# Nanobody substitutions against an outer membrane protein of Aliarcobacter butzleri

The target was an outer membrane protein from Aliarcobacter butzleri.

Target sequence: MKKTLLKLTTATFLVATMAQAEMVLSVQGTNVEYMNENANGVGISWGFEKTLENKIYSSITFDFDYADIKNQALTGYSGNLKLGYSPLKDLNIYAIGSALTQSYNTTAYGFGYGGGISYNITNSIGLQAEYKTHTMTANSYEYDTSIATAGLKYSF

Starting nanobody, numbered sequentially along the chain: QVQLQESGGGLVQAGGSLRLSCAASGTTVSGSSMGWYRQAPGKERELVASIYPVGLTNYADSVKGRFTISRDNAKNTVYLQMNSLKPEDTAVYYCAVSRRQRPNLPDRYDYWGQGTQVTVSS

All structures and binding effects described here were computed rather than measured.

## Trial 1: Y52I + N58S

Both substitutions lay in the binder's CDR2. The starting design, which served as the first template, could not be placed reliably on the target, so Y52 and N58 had no assignable partners. In comparison to the template, the variant showed a predicted loss of affinity and was discarded. Its placement was also uncertain, leaving no contacts to explain the difference.

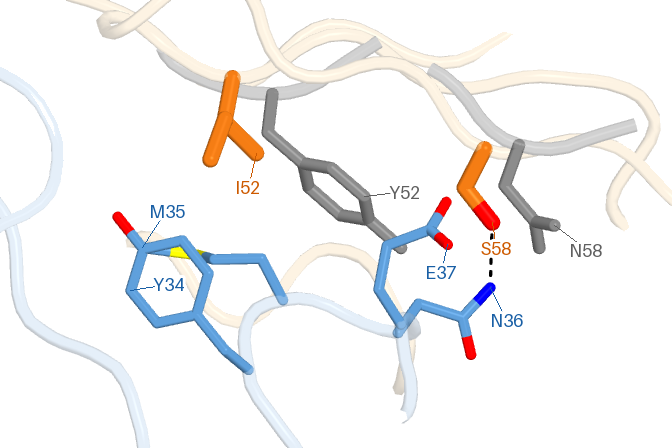
Y52I + N58S near target Y34, M35, N36 and E37, with old side chains in gray, new ones in orange and target residues in blue. Only one of the repeated predictions is pictured each time, with dashes for its possible hydrogen bonds; the text follows the consensus of the predictions, so the two can differ.

## Trial 2: G31Q + Q101I

This trial changed the binder's G31 in CDR1 and Q101 in CDR3, neither of which had defined contacts. With G31Q + Q101I, predicted binding improved greatly, and the variant became the template.

Binder I101 packed against target M35, Y141 and Y143, while its backbone hydrogen-bonded to that of target E142 and D144, much as neighboring strands pair. Binder Q31 only grazed target S140 and Y141. Isoleucine is nonpolar and favors an extended backbone, so it plausibly suited both roles, although the two substitutions were not tested apart.

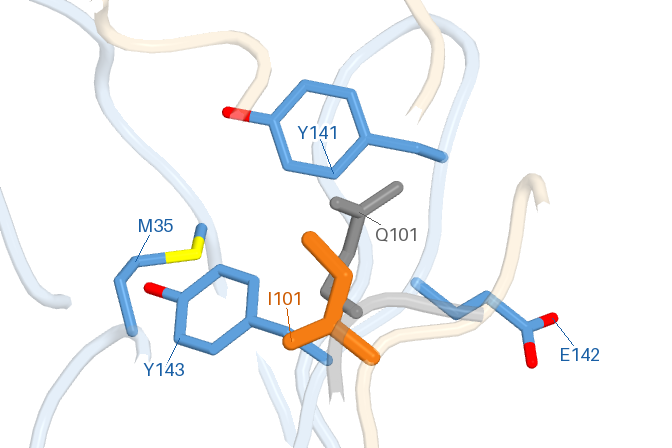
Q101I with target M35, Y141, E142 and Y143.

## Trial 3: Y52M + L56R + R102N + N104G

In CDR2, binder Y52 rested on target M35 and N36, and binder L56 on target Y34, M35, I69 and Y104. In CDR3, R102 brushed target D144, and N104 brushed target Y131 and S146. According to the prediction, the four substitutions strongly disfavored complex formation, and none was kept.

The variant no longer had a reliable placement. Putting charged arginine against a largely nonpolar patch was a plausible cause, but any of the four could have contributed.

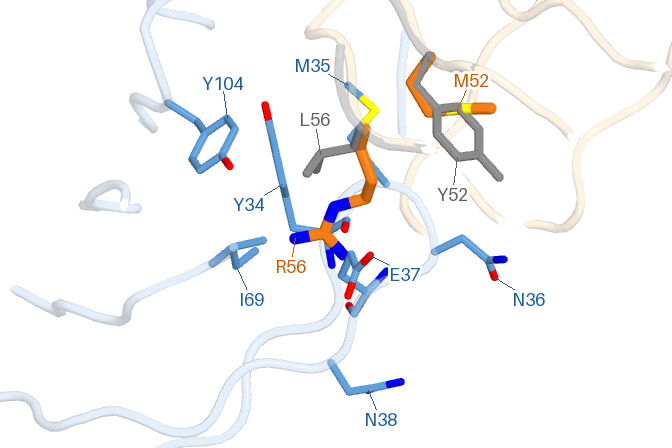
L56R and Y52M, laid onto the earlier design's pose, with target Y34, M35, N36, I69 and Y104.

## Trial 4: Y52F + R100E

Binder Y52 lay against target M35 and N36, and binder R100 formed a salt bridge with target E142. Relative to the template, the variant showed a computed loss of affinity and was set aside.

F52 kept the tyrosine's partners, whereas E100 brought a negative charge close to target E142. Binder I101 also lost its backbone hydrogen bond to target D144, and binder P103 its packing on that residue. Charge repulsion therefore seemed a likelier cause than the missing hydroxyl.

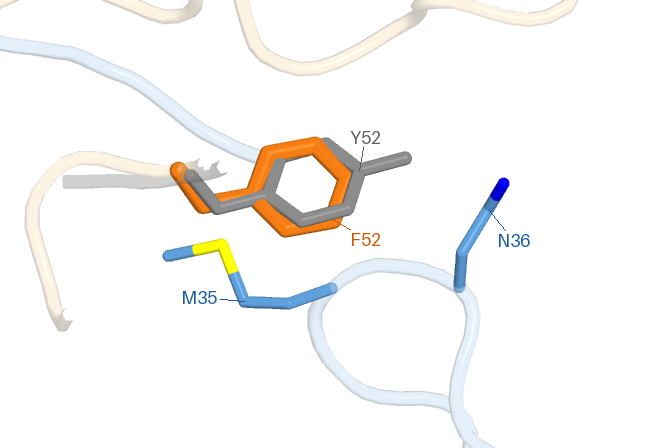
Y52F with target M35 and N36.

## Trial 5: R99N + P103A

In CDR3, binder R99 made a backbone-to-backbone hydrogen bond with target E142, and binder P103 packed on target E33 and D144. With R99N + P103A, modelled binding improved, and both were carried forward.

N99 preserved the backbone bond, which does not require a particular side chain, while A103 retained only slight contact with target E33. These contacts did not explain the gain. Removing proline may have let the loop settle more comfortably.

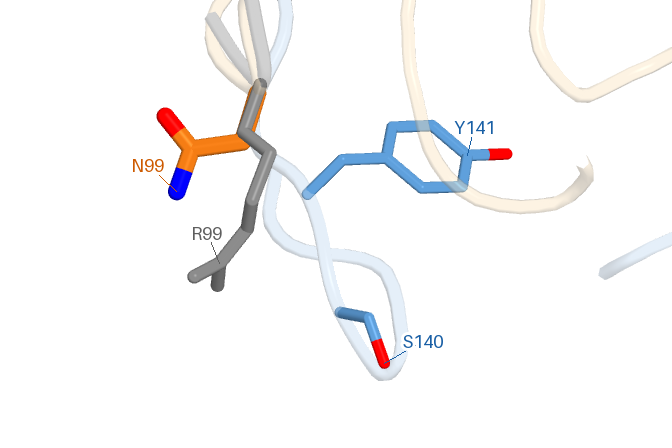
R99N with target S140 and Y141.

## Trial 6: Q31K + A103Q

Binder Q31 now packed on target S140, and binder A103 just reached target E33. The pair was predicted to disfavor complex formation, so the template stood.

K31 only skimmed target S140 and Y141, while Q103 packed on target E33. Lysine may have fitted that edge of the site less well than glutamine, or the longer side chain at 103 may have carried a cost despite its closer contact.

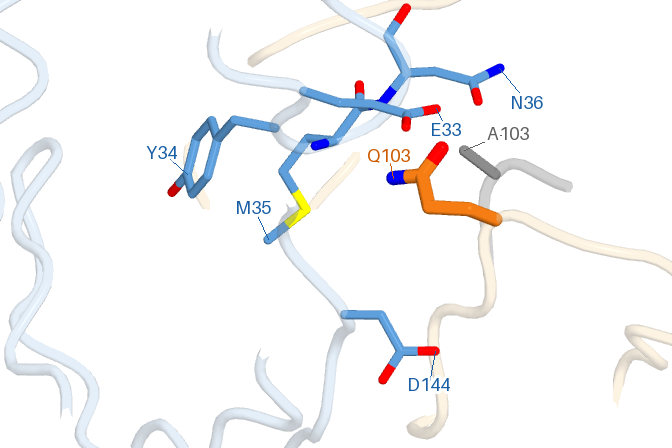
A103Q with target E33, Y34, M35, N36 and D144.

## Trial 7: I101T + R102K

Binder I101 packed on target M35, Y141 and Y143 and paired with the backbone of target E142 and D144; binder R102 had marginal contact with D144. Compared with the template, the variant showed a large predicted loss of affinity and was rejected.

T101 merely grazed target E142 and Y143, and K102 lightly touched target T135, E142 and D144. Binder R100 lost a salt bridge to target D144, although binder T57 gained a backbone hydrogen bond to target K70. Since R102K conserved charge, the smaller, more polar threonine was the likelier cause.

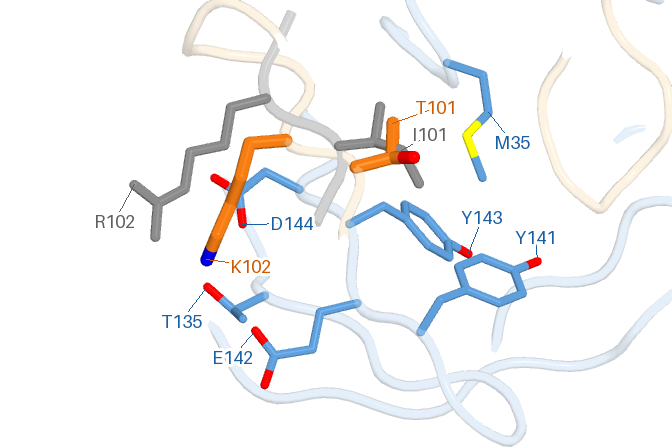
I101T + R102K with target M35, T135, Y141, E142, Y143 and D144.

## Trial 8: T57S + I101S

Binder T57 sat at the fringe of target E37 and K70, while binder I101 held its contacts with target M35 and Y141 through D144. With T57S + I101S, computed binding weakened sharply, and neither was retained.

The backbone of S57 hydrogen-bonded to target K70. S101 kept only the backbone bond to target E142, probably because serine was too small and polar to replace isoleucine against the methionine and tyrosines.

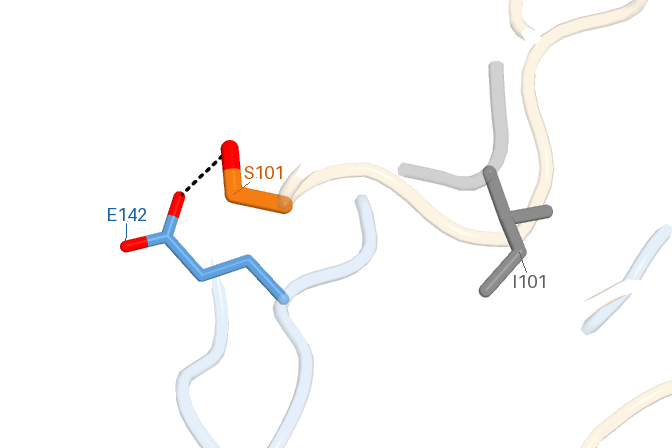
I101S with target E142, the old binder laid onto the new pose.

## Trial 9: V54P + L56F + R102F + P106Y

Binder V54 and L56 both packed on target Y34, M35 and Y104, with L56 also reaching target I69 and K70. Binder R102 brushed target D144, and P106 had no lasting contact. Together, the substitutions were predicted to favor complex formation, and all four entered the template.

P54 kept the valine's partners, and F56 added target E37 to the leucine's. F102 and Y106 remained as peripheral as their predecessors. Elsewhere, binder Q31 gained a hydrogen bond to target S140, while binder N99 and L105 packed on target Y141 and N36, respectively. A broader aromatic face and a stiffer CDR2 may have helped, but individual contributions were unresolved.

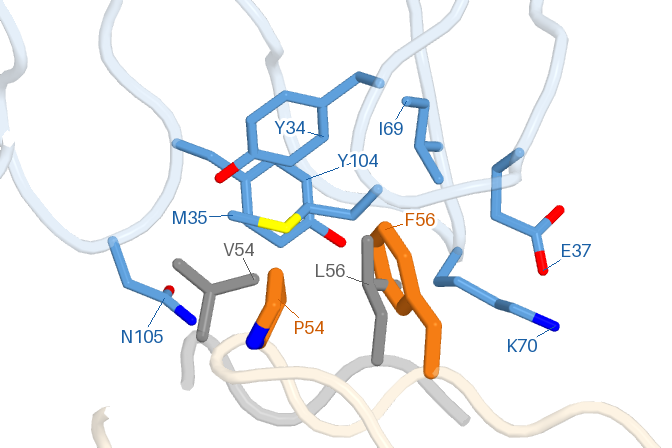
L56F and V54P with target Y34, M35, E37, I69, K70 and Y104.

## Trial 10: F56M + N58V

Binder F56 covered target Y34, M35, E37, I69, K70 and Y104, whereas binder N58 scarcely met target N36. Against the template, the variant showed a modelled loss of affinity and was dropped.

M56 no longer packed on target I69 or K70, and V58 stayed marginal. Binder Q31 lost its hold on target S140 and Y141, and binder P53 its packing on target M35. Flexible methionine apparently covered the patch less completely than the ring.

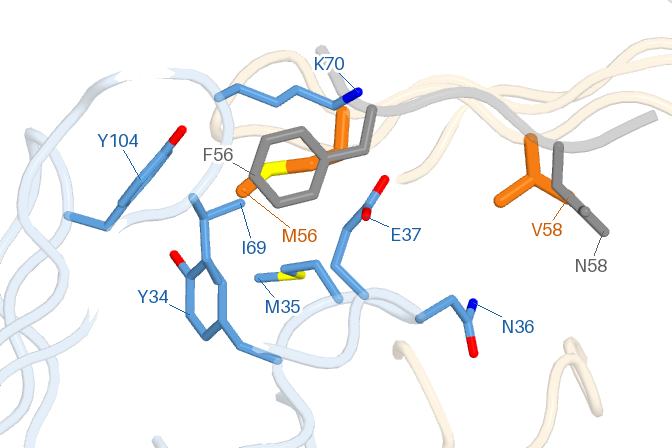
F56M + N58V with target Y34, M35, N36, E37, I69, K70 and Y104.

## Trial 11: L105G

Binder L105, in CDR3, packed on the target's loop residue N36. With L105G, predicted binding held about steady, and the template was unchanged.

G105 made a backbone hydrogen bond to target N36 instead. Either that bond offset the lost packing, or the leucine had contributed little.

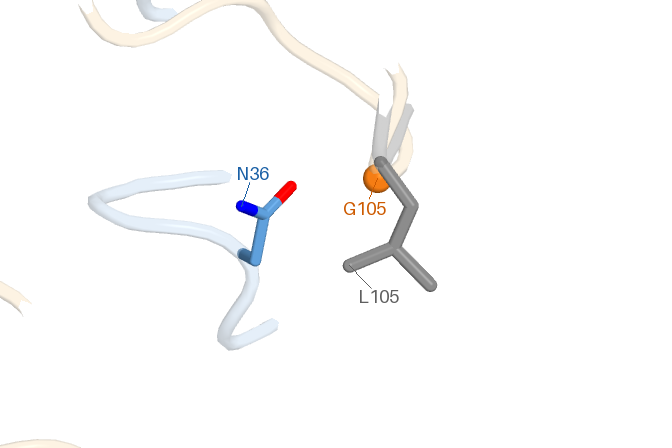
L105G with target N36.

## Trial 12: F56L + I101S

Binder F56 lay on the patch around target Y34 and Y104, and binder I101 on target M35, Y141 and Y143. The combination was computed to strongly disfavor complex formation and was not adopted.

L56 lost target E37. S101 kept both backbone bonds but packed only on target Y141. Binder Q31 and N99 lost packing on that tyrosine, and binder P53 on target M35. New hydrogen bonds from binder P54 to target N105 and binder T57 to target K70 did not compensate, suggesting that nonpolar packing mattered more.

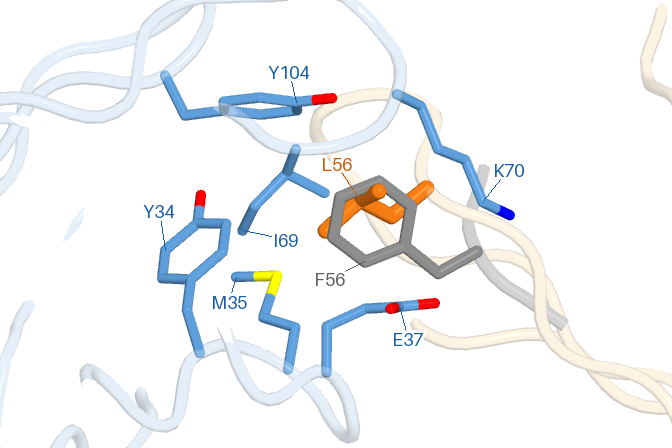
F56L with target Y34, M35, E37, I69, K70 and Y104.

## Trial 13: S33L

Binder S33, in CDR1, had no persistent contact with the target. In comparison to the template, the binder carrying S33L showed a predicted gain in affinity and replaced it.

L33 made no steady contact either, and binder L105 ceased to pack on target N36. The contacts thus offered no explanation; leucine may have supported the binder's loops from within.

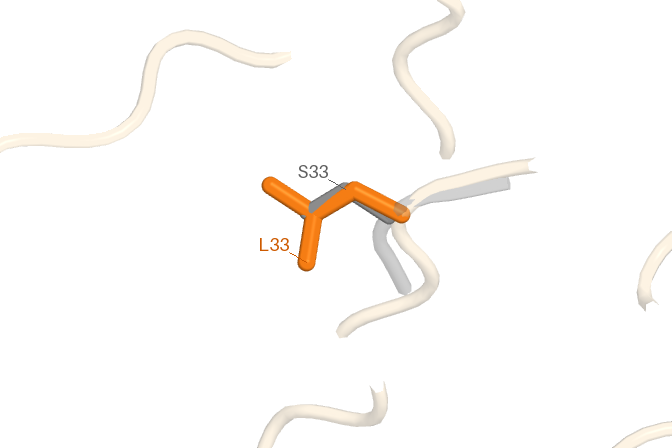
S33L, with no target residue close enough to be drawn.

## Trial 14: I101T + L105Y

In this template, binder I101 packed on target M35 and Y143 and paired with target E142 and D144, while binder L105 grazed target N36. With I101T + L105Y, modelled binding weakened greatly, and the variant was discarded.

T101 kept the backbone bonds, packed on target Y141 and Y143 and hydrogen-bonded to Y141, but lost target M35. Y105 made no stable contact. Binder Q31 and N99 lost packing on target Y141, and Q31 its bond to target S140. As before, a small polar residue at 101 seemed a poor substitute for isoleucine, even with the backbone pairing intact.

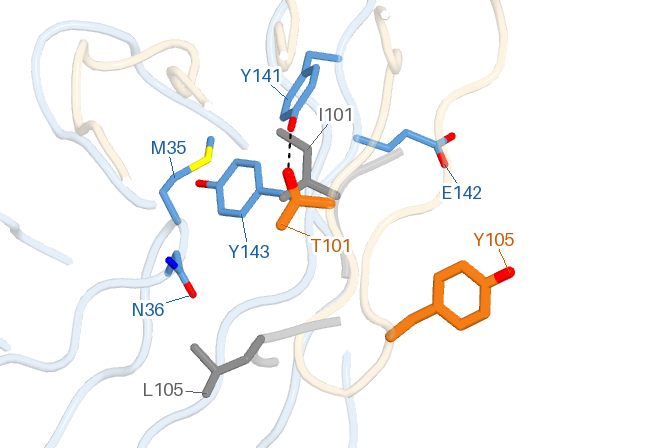
I101T + L105Y with target M35, N36, Y141, E142 and Y143.

## Trial 15: Q31E + L105M

Binder Q31 hydrogen-bonded to target S140 and packed on target Y141; binder L105 lightly touched target N36. The substitutions were predicted to leave complex formation essentially unaffected and were not carried forward.

E31 reproduced both interactions, consistent with glutamate sharing glutamine's shape and ability to accept a hydrogen bond. M105 had no regular partner, again suggesting that this side chain mattered little.

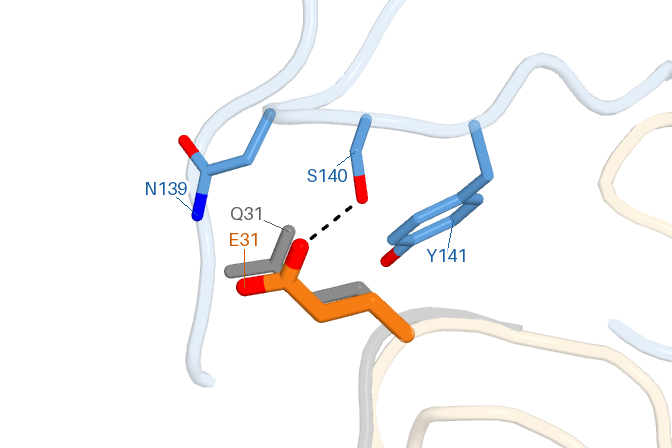
Q31E with target N139, S140 and Y141.

## Trial 16: P54S + F56V

Binder P54 and F56 shared target Y34, M35 and Y104, and F56 extended to target E37, I69 and K70. Relative to the template, the variant showed a large computed loss of affinity and was rejected.

S54 kept the proline's partners, but V56 packed only on target E37. Valine was probably too short to span the patch, and losing proline's rigidity may have added to the cost.

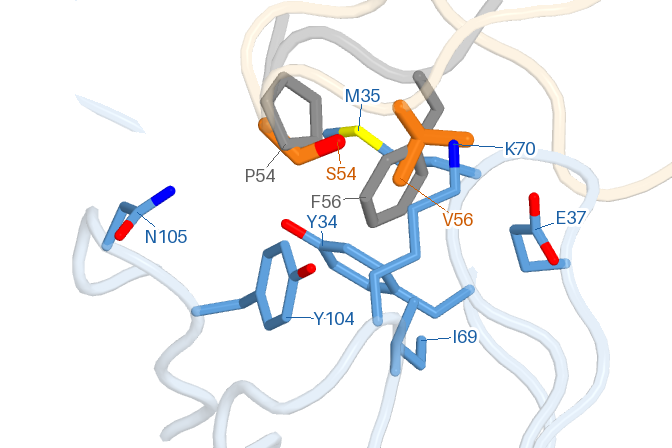
F56V and P54S with target Y34, M35, E37, I69, K70 and Y104.

## Trial 17: N104K + L105G

The backbone of binder N104 hydrogen-bonded to target E33, and binder L105 brushed target N36. With N104K + L105G, predicted binding improved, and both were kept.

K104 preserved the backbone bond and added packing on target E33 and N36, while G105 remained marginal. Because L105G alone had been neutral in an earlier template, lysine was the likelier source of the gain. Its length and positive charge may have suited the acidic neighborhood, although no salt bridge was seen.

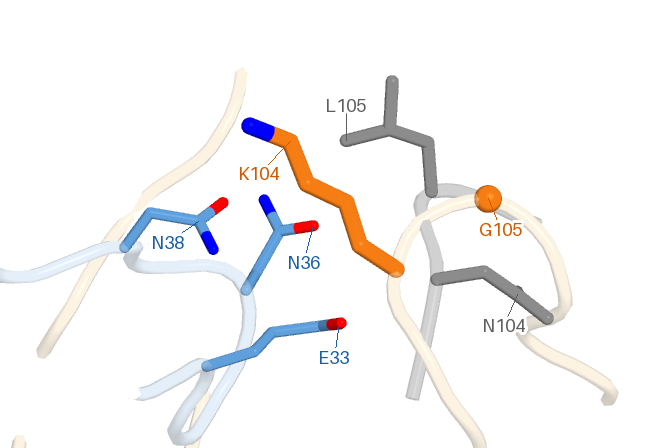
N104K + L105G with target E33, N36 and N38.

## The final design and the target's preferences

The trial 17 variant was the best overall, with a confidently modelled interface and far stronger predicted binding than the start. It carried G31Q + S33L + V54P + L56F + R99N + Q101I + R102F + P103A + N104K + L105G + P106Y.

Final sequence: QVQLQESGGGLVQAGGSLRLSCAASGTTVSQSLMGWYRQAPGKERELVASIYPPGFTNYADSVKGRFTISRDNAKNTVYLQMNSLKPEDTAVYYCAVSNRIFAKGYDRYDYWGQGTQVTVSS

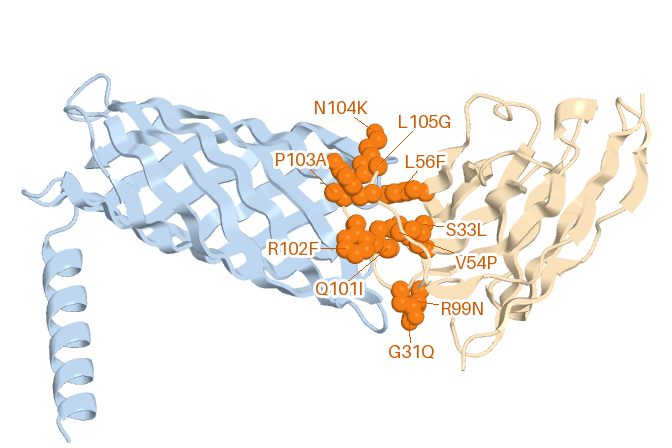
The final complex, with the target in pale blue, the binder in pale orange and side chains that differ from the start as orange spheres.

The predictions favored two nonpolar anchors meeting at target M35. In CDR3, binder I101 packed on target M35 and Y143, while binder N99 and I101 paired with the target's backbone at E142 and D144. In CDR2, binder F56 spanned target Y34, M35, E37, I69, K70 and Y104, flanked by binder Y52, P53 and P54, all of which also touched target M35.

Around these anchors, the predictions favored arginine at binder position 100, bridging target E142 and D144, lysine at 104 beside target E33, and glutamine or glutamate at 31 to bond with target S140. Leucine at binder position 33 helped without steady target contact, and 105 needed no side chain. On the evidence of combined substitutions, they argued against serine or threonine at 101, smaller, more flexible or charged replacements for F56, and a negative charge at 100.